# Designing a minibinder for a Marinoscillum lipid-binding hydrolase

The target is a lipid-binding hydrolase from Marinoscillum.

Target sequence: MKNPIQLLSLCLLTLALFSCSEDPDDVKVVDQKGMLTVDISGTSTMNFEDDTLTAYTHAGLFIVKASDLEENNIWIMMDMTQIDNMIGEHTVARTGAEVQINFNLGDGSNYYSATTGVVTVTKYDETFIKGTFSFDAIDAGDASATISATNGQFESTIY

Starting binder: QKLSEASKEFVEFLRKFMKEIFDAFQELIAFLFRRGFITEEEEDEMKEIMKKSKKEFYKLLKKLQ

Here is the predicted structure of the unmutated complex.
Amino acid sequence: MKNPIQLLSLCLLTLALFSCSEDPDDVKVVDQKGMLTVDISGTSTMNFEDDTLTAYTHAGLFIVKASDLEENNIWIMMDMTQIDNMIGEHTVARTGAEVQINFNLGDGSNYYSATTGVVTVTKYDETFIKGTFSFDAIDAGDASATISATNGQFESTIY
Amino acid sequence: QKLSEASKEFVEFLRKFMKEIFDAFQELIAFLFRRGFITEEEEDEMKEIMKKSKKEFYKLLKKLQ
Repeated sequence: MKNPIQLLSLCLLTLALFSCSEDPDDVKVVDQKGMLTVDISGTSTMNFEDDTLTAYTHAGLFIVKASDLEENNIWIMMDMTQIDNMIGEHTVARTGAEVQINFNLGDGSNYYSATTGVVTVTKYDETFIKGTFSFDAIDAGDASATISATNGQFESTIY
Repeated sequence: QKLSEASKEFVEFLRKFMKEIFDAFQELIAFLFRRGFITEEEEDEMKEIMKKSKKEFYKLLKKLQ
């Protein structure tokens, strides 16, 4: 029982079996109009631009998820149980804040968790969200691997 | 060269299928952490496992192509 890779493989297989419940993978995304862009600098450097974009609520989290053509992905997760008004400025931190942001490289080389930042929602209703964001983040396994995300913008229809 | 178009279709199916699983696991980890079911250190450990699993999966995909 000292092989964490073996344990993870078992967990992934178990999750895969339970994930066969035909959860529609945001089928409404086909009709979605939106965009997300952000400039990433630091250990990873790119001008991120979405290829796919989804905005939805699940289990009390409002989630904006975007992936680019290289399968790099960003997850903006806003805790609706703590946010009184979606319009406005919301603090990003790993703990103790209304918003969490993760940025992960498609090749699996880095999984960044934001440690500081802000998301500003400028438009929000039952069908649409628009905002801006910026953050600093650290890789899960290597605190010397860091990025800054600047000039973040998003807008999307909501499912 | 005998790996035909059917083999390419299988590789593409497998890539898309595993992407869905990786995305679902990422959402699960984030939810567990946000709700306090796992600690920051446990989240980091799970993310490290995700990194290794994804790297191994893409290595396997390259061998199939």

All structures and binding changes here are computed predictions, unconfirmed by measurement.

## Around target Y111, A59 and D139

The first step combines Q26K, M50L and K51N. Binder Q26 rests on target W75 and M50 on Y111, while K51 lies against G108, N110 and Y111 and salt-bridges D139. Good idea or bad for binding?

Bad, by prediction: binding drops sharply. No reliable pose emerges, and blame cannot be assigned among the swaps. The starting design remains the baseline, the best so far.

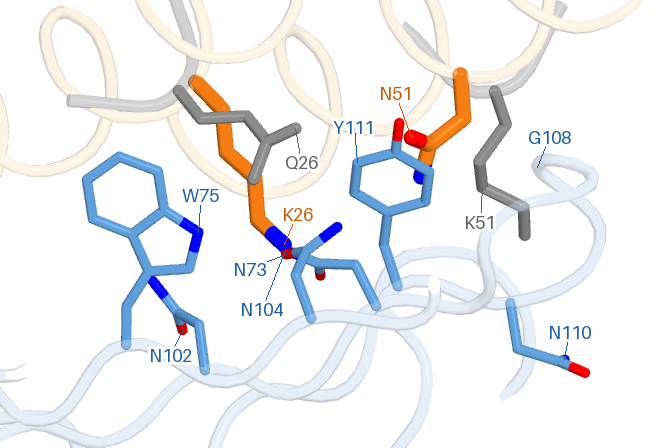
K51N and Q26K, overlaid on the earlier pose near target W75, N110 and Y111, with old side chains gray, new ones orange and target residues blue. Only one of the repeated predictions is pictured each time, with dashes for its possible hydrogen bonds; the discussion ignores those that don't recur across predictions.

Does K51L alone, replacing that same lysine, bind more tightly or more loosely?

Far more loosely, the prediction says, again without a trustworthy pose. Branched, uncharged leucine may lack both the reach to lie along target Y111 and a way to engage D139.

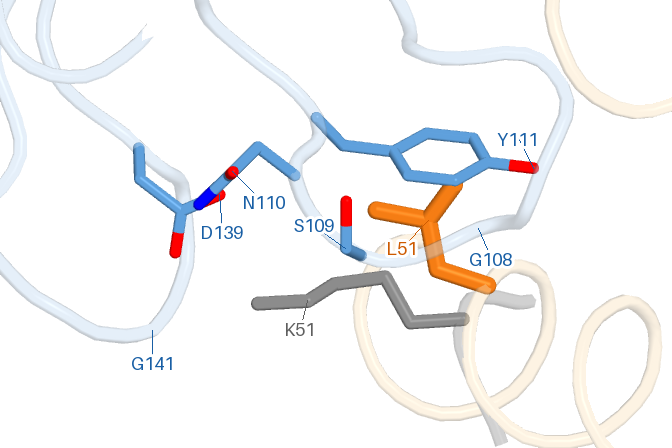
K51L, overlaid on the earlier pose beside target N110, Y111 and D139.

Binder F31 touches target A59. If F31I were built, would it beat the baseline?

Most likely, yes. Isoleucine keeps A59 and adds target H58, suggesting that a compact hydrophobic group fits this loop better than a ring. F31I joins the baseline.

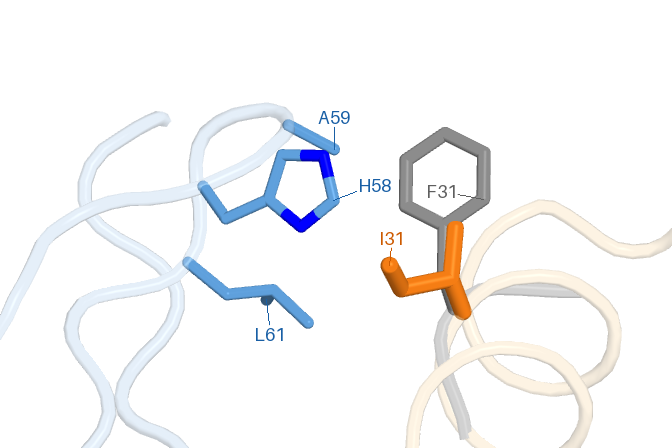
F31I beside target H58, A59 and L61.

What is K51M likely to do to binding, given the lysine's packing around target Y111 and its bridge to D139?

Likely diminish it. Methionine lies against target N104 and Y111, but the pose moves, the bridge disappears and binder E48 loses its hydrogen bond to G141. Here, the new packing apparently cannot repay those losses.

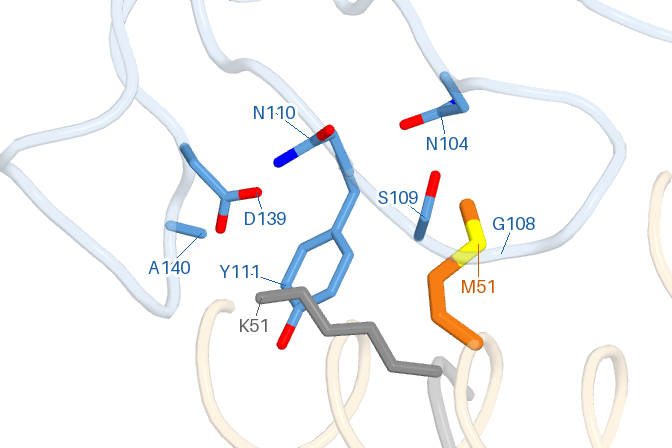
K51M near target N104, Y111 and D139.

Binder E48 touches target G141 and hydrogen-bonds to its backbone, but sits near the like-charged D139. Is E48H a better, worse or equivalent binder?

A worse one, as modelled. Histidine finds no lasting partner, and binder K51 loses target N110 and D139 while gaining a bond to the S109 backbone. Easing the repulsion seems not to be worth losing this hold on the loop.

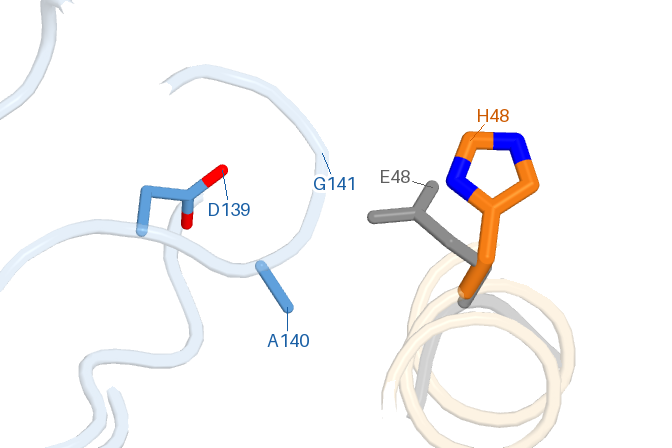
E48H beside target D139, A140 and G141.

## Along the binder's first helix

Binder L28 has no persistent target contact in the baseline. Is L28Y a good idea or a bad one?

Neither, really: predicted binding holds steady. Tyrosine finds no partner either, so its added bulk probably goes unused. L28 stays.

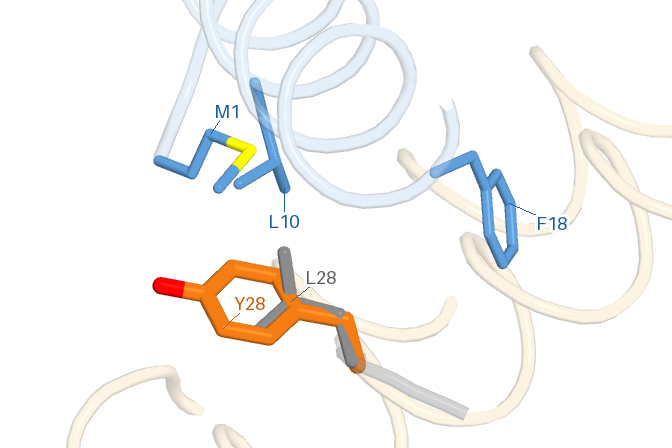
L28Y with target M1, L10 and F18.

Binder D23 salt-bridges target K65 and rests against W75. Does D23N bind more tightly or more loosely?

More loosely, by prediction. Asparagine loses the bridge and only grazes W75. Since the two side chains are similar in size, the negative charge is probably what matters.

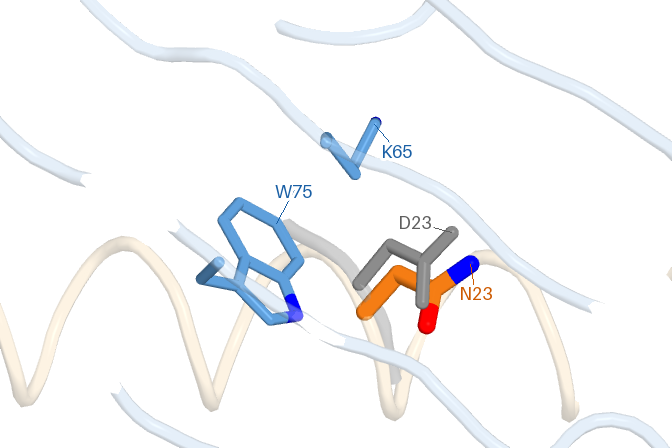
D23N beside target K65 and W75.

Binder K19 leans on target E71. Would K19V, if built, outdo the baseline?

Probably not; they would be about even. Valine hardly reaches E71, while binder Q26 gains a hydrogen bond to target W75. The lysine contact seems to count for little, though K19 is kept.

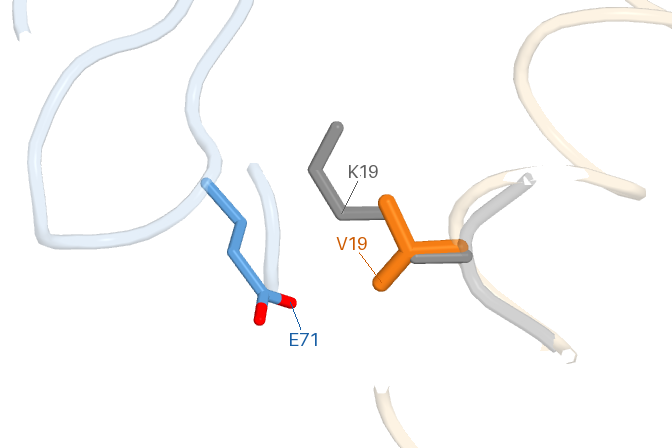
K19V near target E71, with the old binder overlaid on the new pose.

Binder F25 holds no consistent target contact in the baseline. What is F25N likely to do to binding?

Likely nothing. The pose moves, but asparagine also stays unengaged, suggesting that binding does not depend on this ring. F25 remains.

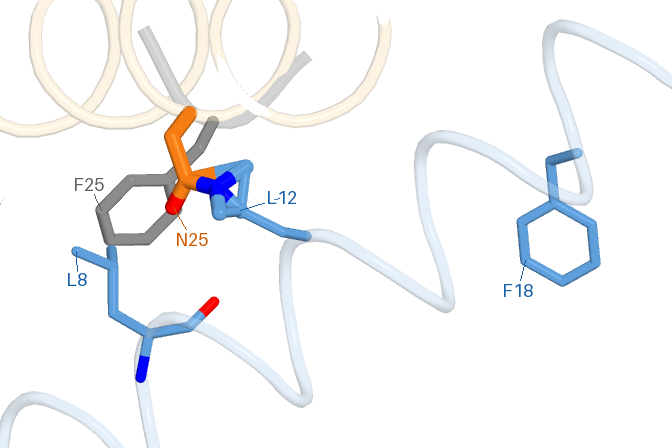
F25N with target L8, L12 and F18.

## Charged contacts and the A59 loop

This step combines R35N, E40K and E48Y. Binder R35 hydrogen-bonds to the target's A59 backbone, E40 salt-bridges R94, and E48 bonds to the G141 backbone. Better binder, worse or equivalent?

Much worse, as computed. The pose changes and all three interactions vanish. N35 merely brushes target A59, Y48 skims A140 and G141, and K40 lies against T95 and the positive R94. Each change could contribute, but none is isolated.

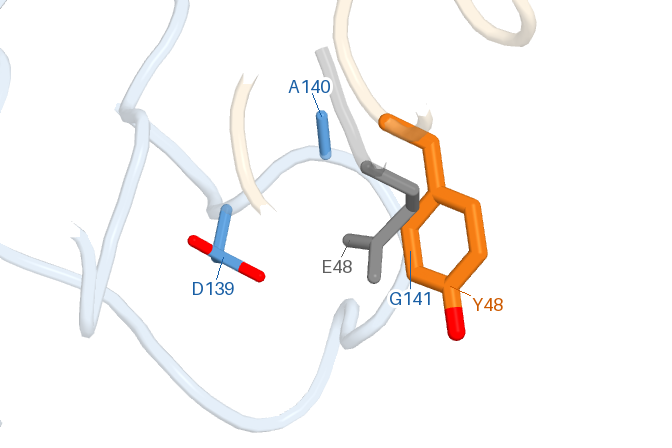
E48Y beside target D139, A140 and G141.

Binder I31 nestles against target H58 and A59. Is I31S a good or bad idea?

Bad: predicted binding falls steeply. Serine loses both contacts, the binder repositions, and its E27 stops hydrogen-bonding to H58. Taken with F31I, this suggests the site wants a medium hydrophobic side chain, with serine too small and polar.

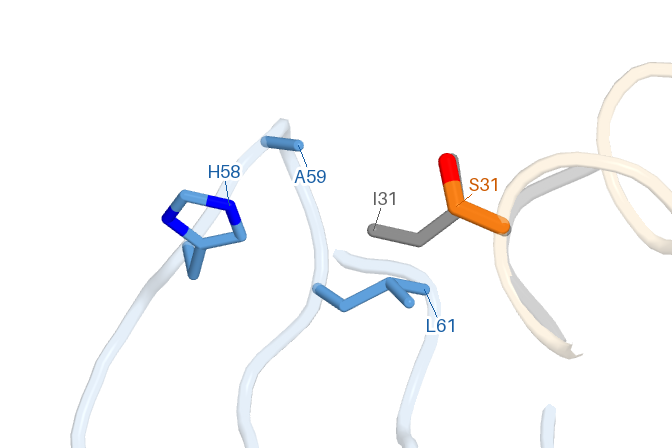
I31S beside target H58, A59 and L61.

Binder R15 forms a salt bridge with target E71. Does R15I bind more tightly or more loosely?

Neither; it is expected to bind about as well, although isoleucine has no stable contact. The bridge may be worth little because water competes well for exposed charges. R15 stays.

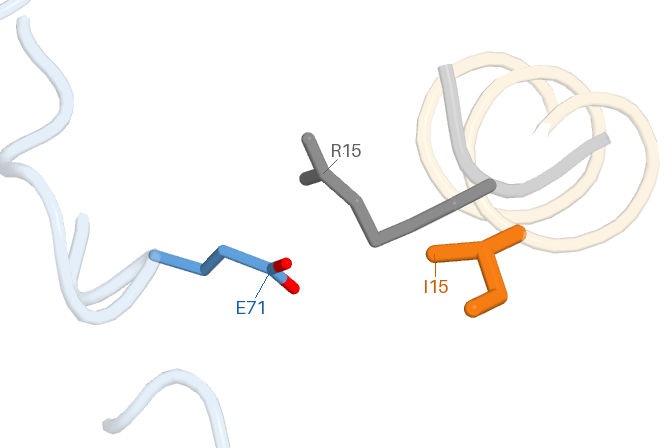
R15I near target E71.

Binder K55 lies against target G108 and S109. Would a K55E variant beat the baseline?

Probably not; it would fall short. Glutamate leaves the loop, binder K51 loses target N110 and D139, and binder E48 no longer packs against G141. A negative charge plausibly suits this area poorly, with target D107 nearby.

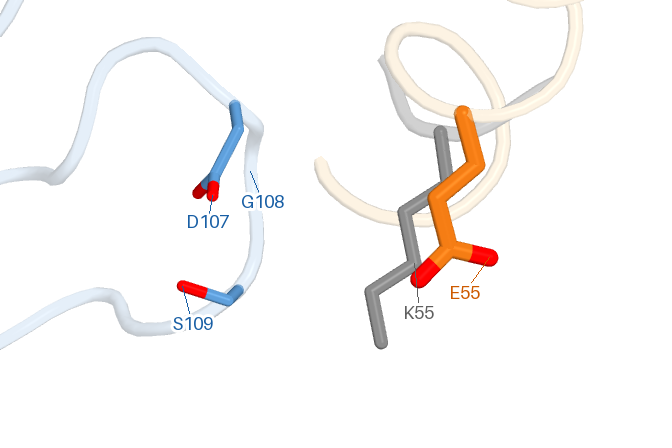
K55E beside target D107, G108 and S109.

Binder D44 salt-bridges target R94 and touches A140. What is D44K likely to do to binding?

Likely diminish it greatly. Lysine scarcely meets A140 and G141, and the pose shifts. Binder F33 loses target R94, and binder K47 loses N102 and A140. Replacing the arginine's acidic partner with a positive charge probably unsettles the whole patch.

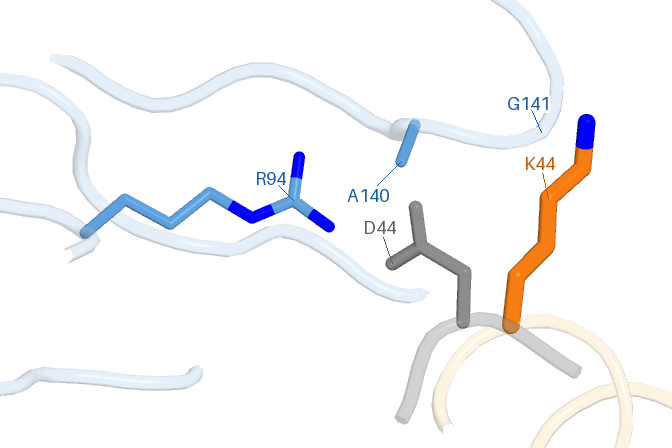
D44K near target R94, A140 and G141.

Next come R15Q, F17Y and E27D together. Binder R15 pairs with target E71, and F17 has no regular partner. E27 hydrogen-bonds to Y56 and H58 and lies against Y56, I63 and W75. Is the result better, worse or equivalent?

Far worse, in the prediction. Q15 and Y17 are unengaged. The shorter D27 keeps W75 and bridges to target K65, but loses Y56, H58 and I63, while binder D23 and Q26 slip off W75. Since R15I is tolerated, E27D is the main suspect, though it is not tested alone.

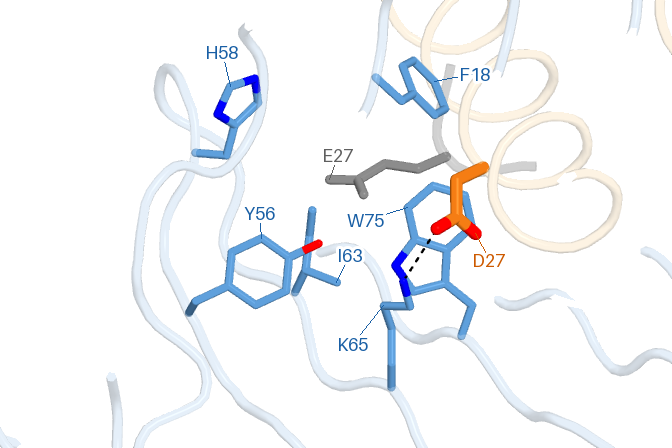
E27D among target Y56, H58, I63, K65 and W75.

## The Y111 patch and the D79 site

Binder K47 hydrogen-bonds to target N102 and S113 and touches Y111 and A140, close to the positive R94. Is K47A a good or bad idea?

Good: predicted affinity rises. Alanine keeps only Y111, but the pose adjusts and binder Q26 gains hydrogen bonds to target N102, N104 and Y111. Removing bulk and repulsion may let the helices settle more favorably. K47A enters the baseline.

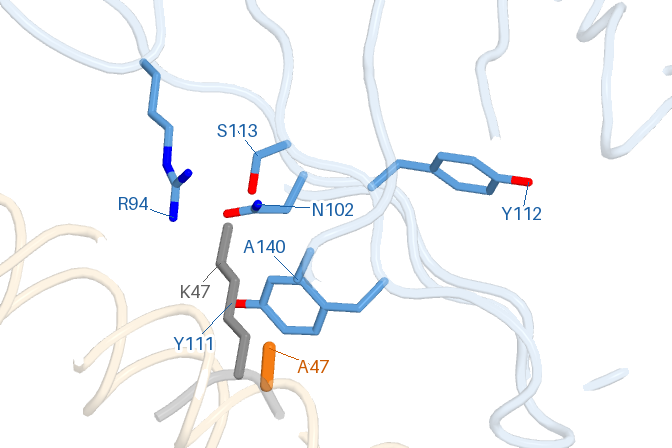
K47A near target R94, N102, Y111 and S113.

Now E48Q, K51M and S53V arrive together. Binder E48 bonds to the target's G141 backbone near D139, K51 bridges to D139 and lies along G108, N110 and Y111, and S53 has no lasting contact. Tighter binding or looser?

Tighter, as predicted, and all three carry forward. Q48 bonds to the A140 backbone and touches A140 and G141, without the charge conflict. M51 gives up the bridge but keeps lysine's packing and adds target N104, while V53 stays unengaged. K51M alone lowered predicted binding earlier, so its value may depend on A47 or Q48. No single swap can take the credit.

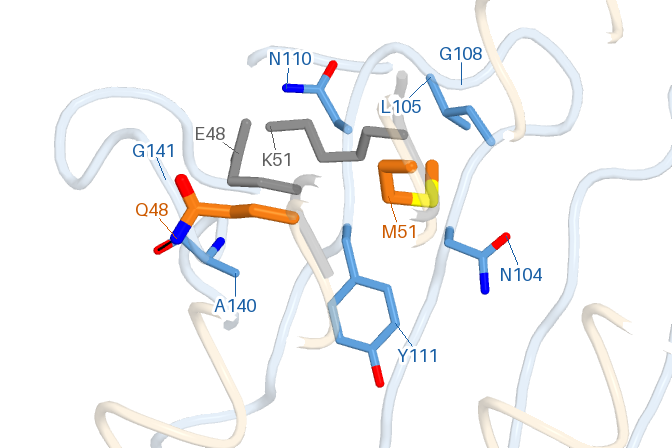
K51M and E48Q near target N104, Y111, A140 and G141.

Binder R34 touches target L61, salt-bridges D79 and hydrogen-bonds to the A97 backbone. If R34M were built, would it beat the baseline?

Probably not; they would be about level. Methionine loses both polar links but rests against target L61 and Q100, which may compensate. R34 is retained.

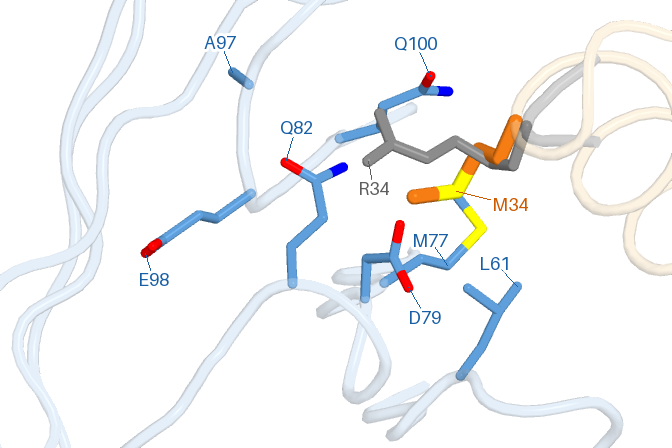
R34M among target L61, D79, A97 and Q100.

## What this target wants

The best design carries F31I, K47A, E48Q, K51M and S53V. It is predicted to bind far better than the start, with a confidently modelled interface.

Final binder: QKLSEASKEFVEFLRKFMKEIFDAFQELIAILFRRGFITEEEEDEMAQIMMKVKKEFYKLLKKLQ

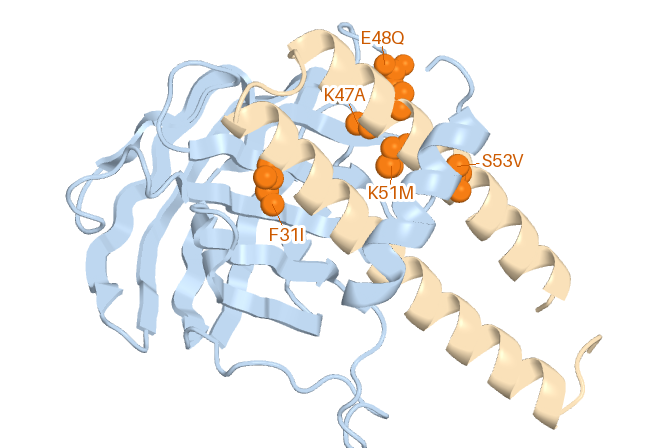
The final complex, with the target pale blue, the binder pale orange and side chains that differ from the start as orange spheres.

On the binder's first helix, the predictions favor an acid at 23 for target K65 and a medium hydrophobic residue at 31 for the A59 loop. They also appear to favor glutamate's reach at 27 for Y56 and H58. Binder Q26 bonds to target W75, N104 and Y111, and R35 to A59 and D79, though neither is tested alone.

On the second helix, they favor an acid at 44 facing target R94, a small residue at 47, and lysine over glutamate at 55. Position 48 seems to need a hydrogen bond to the A140–G141 backbone, and 51 a long, unbranched side chain along Y111. Methionine is favored there only in the company of the other late swaps.

The predictions argue against serine at 31, histidine at 48, leucine at 51, a neutralized 23 and charge reversals at 44 or 55. Binder positions 15, 19, 25, 28 and 34 each tolerate the one single swap tried.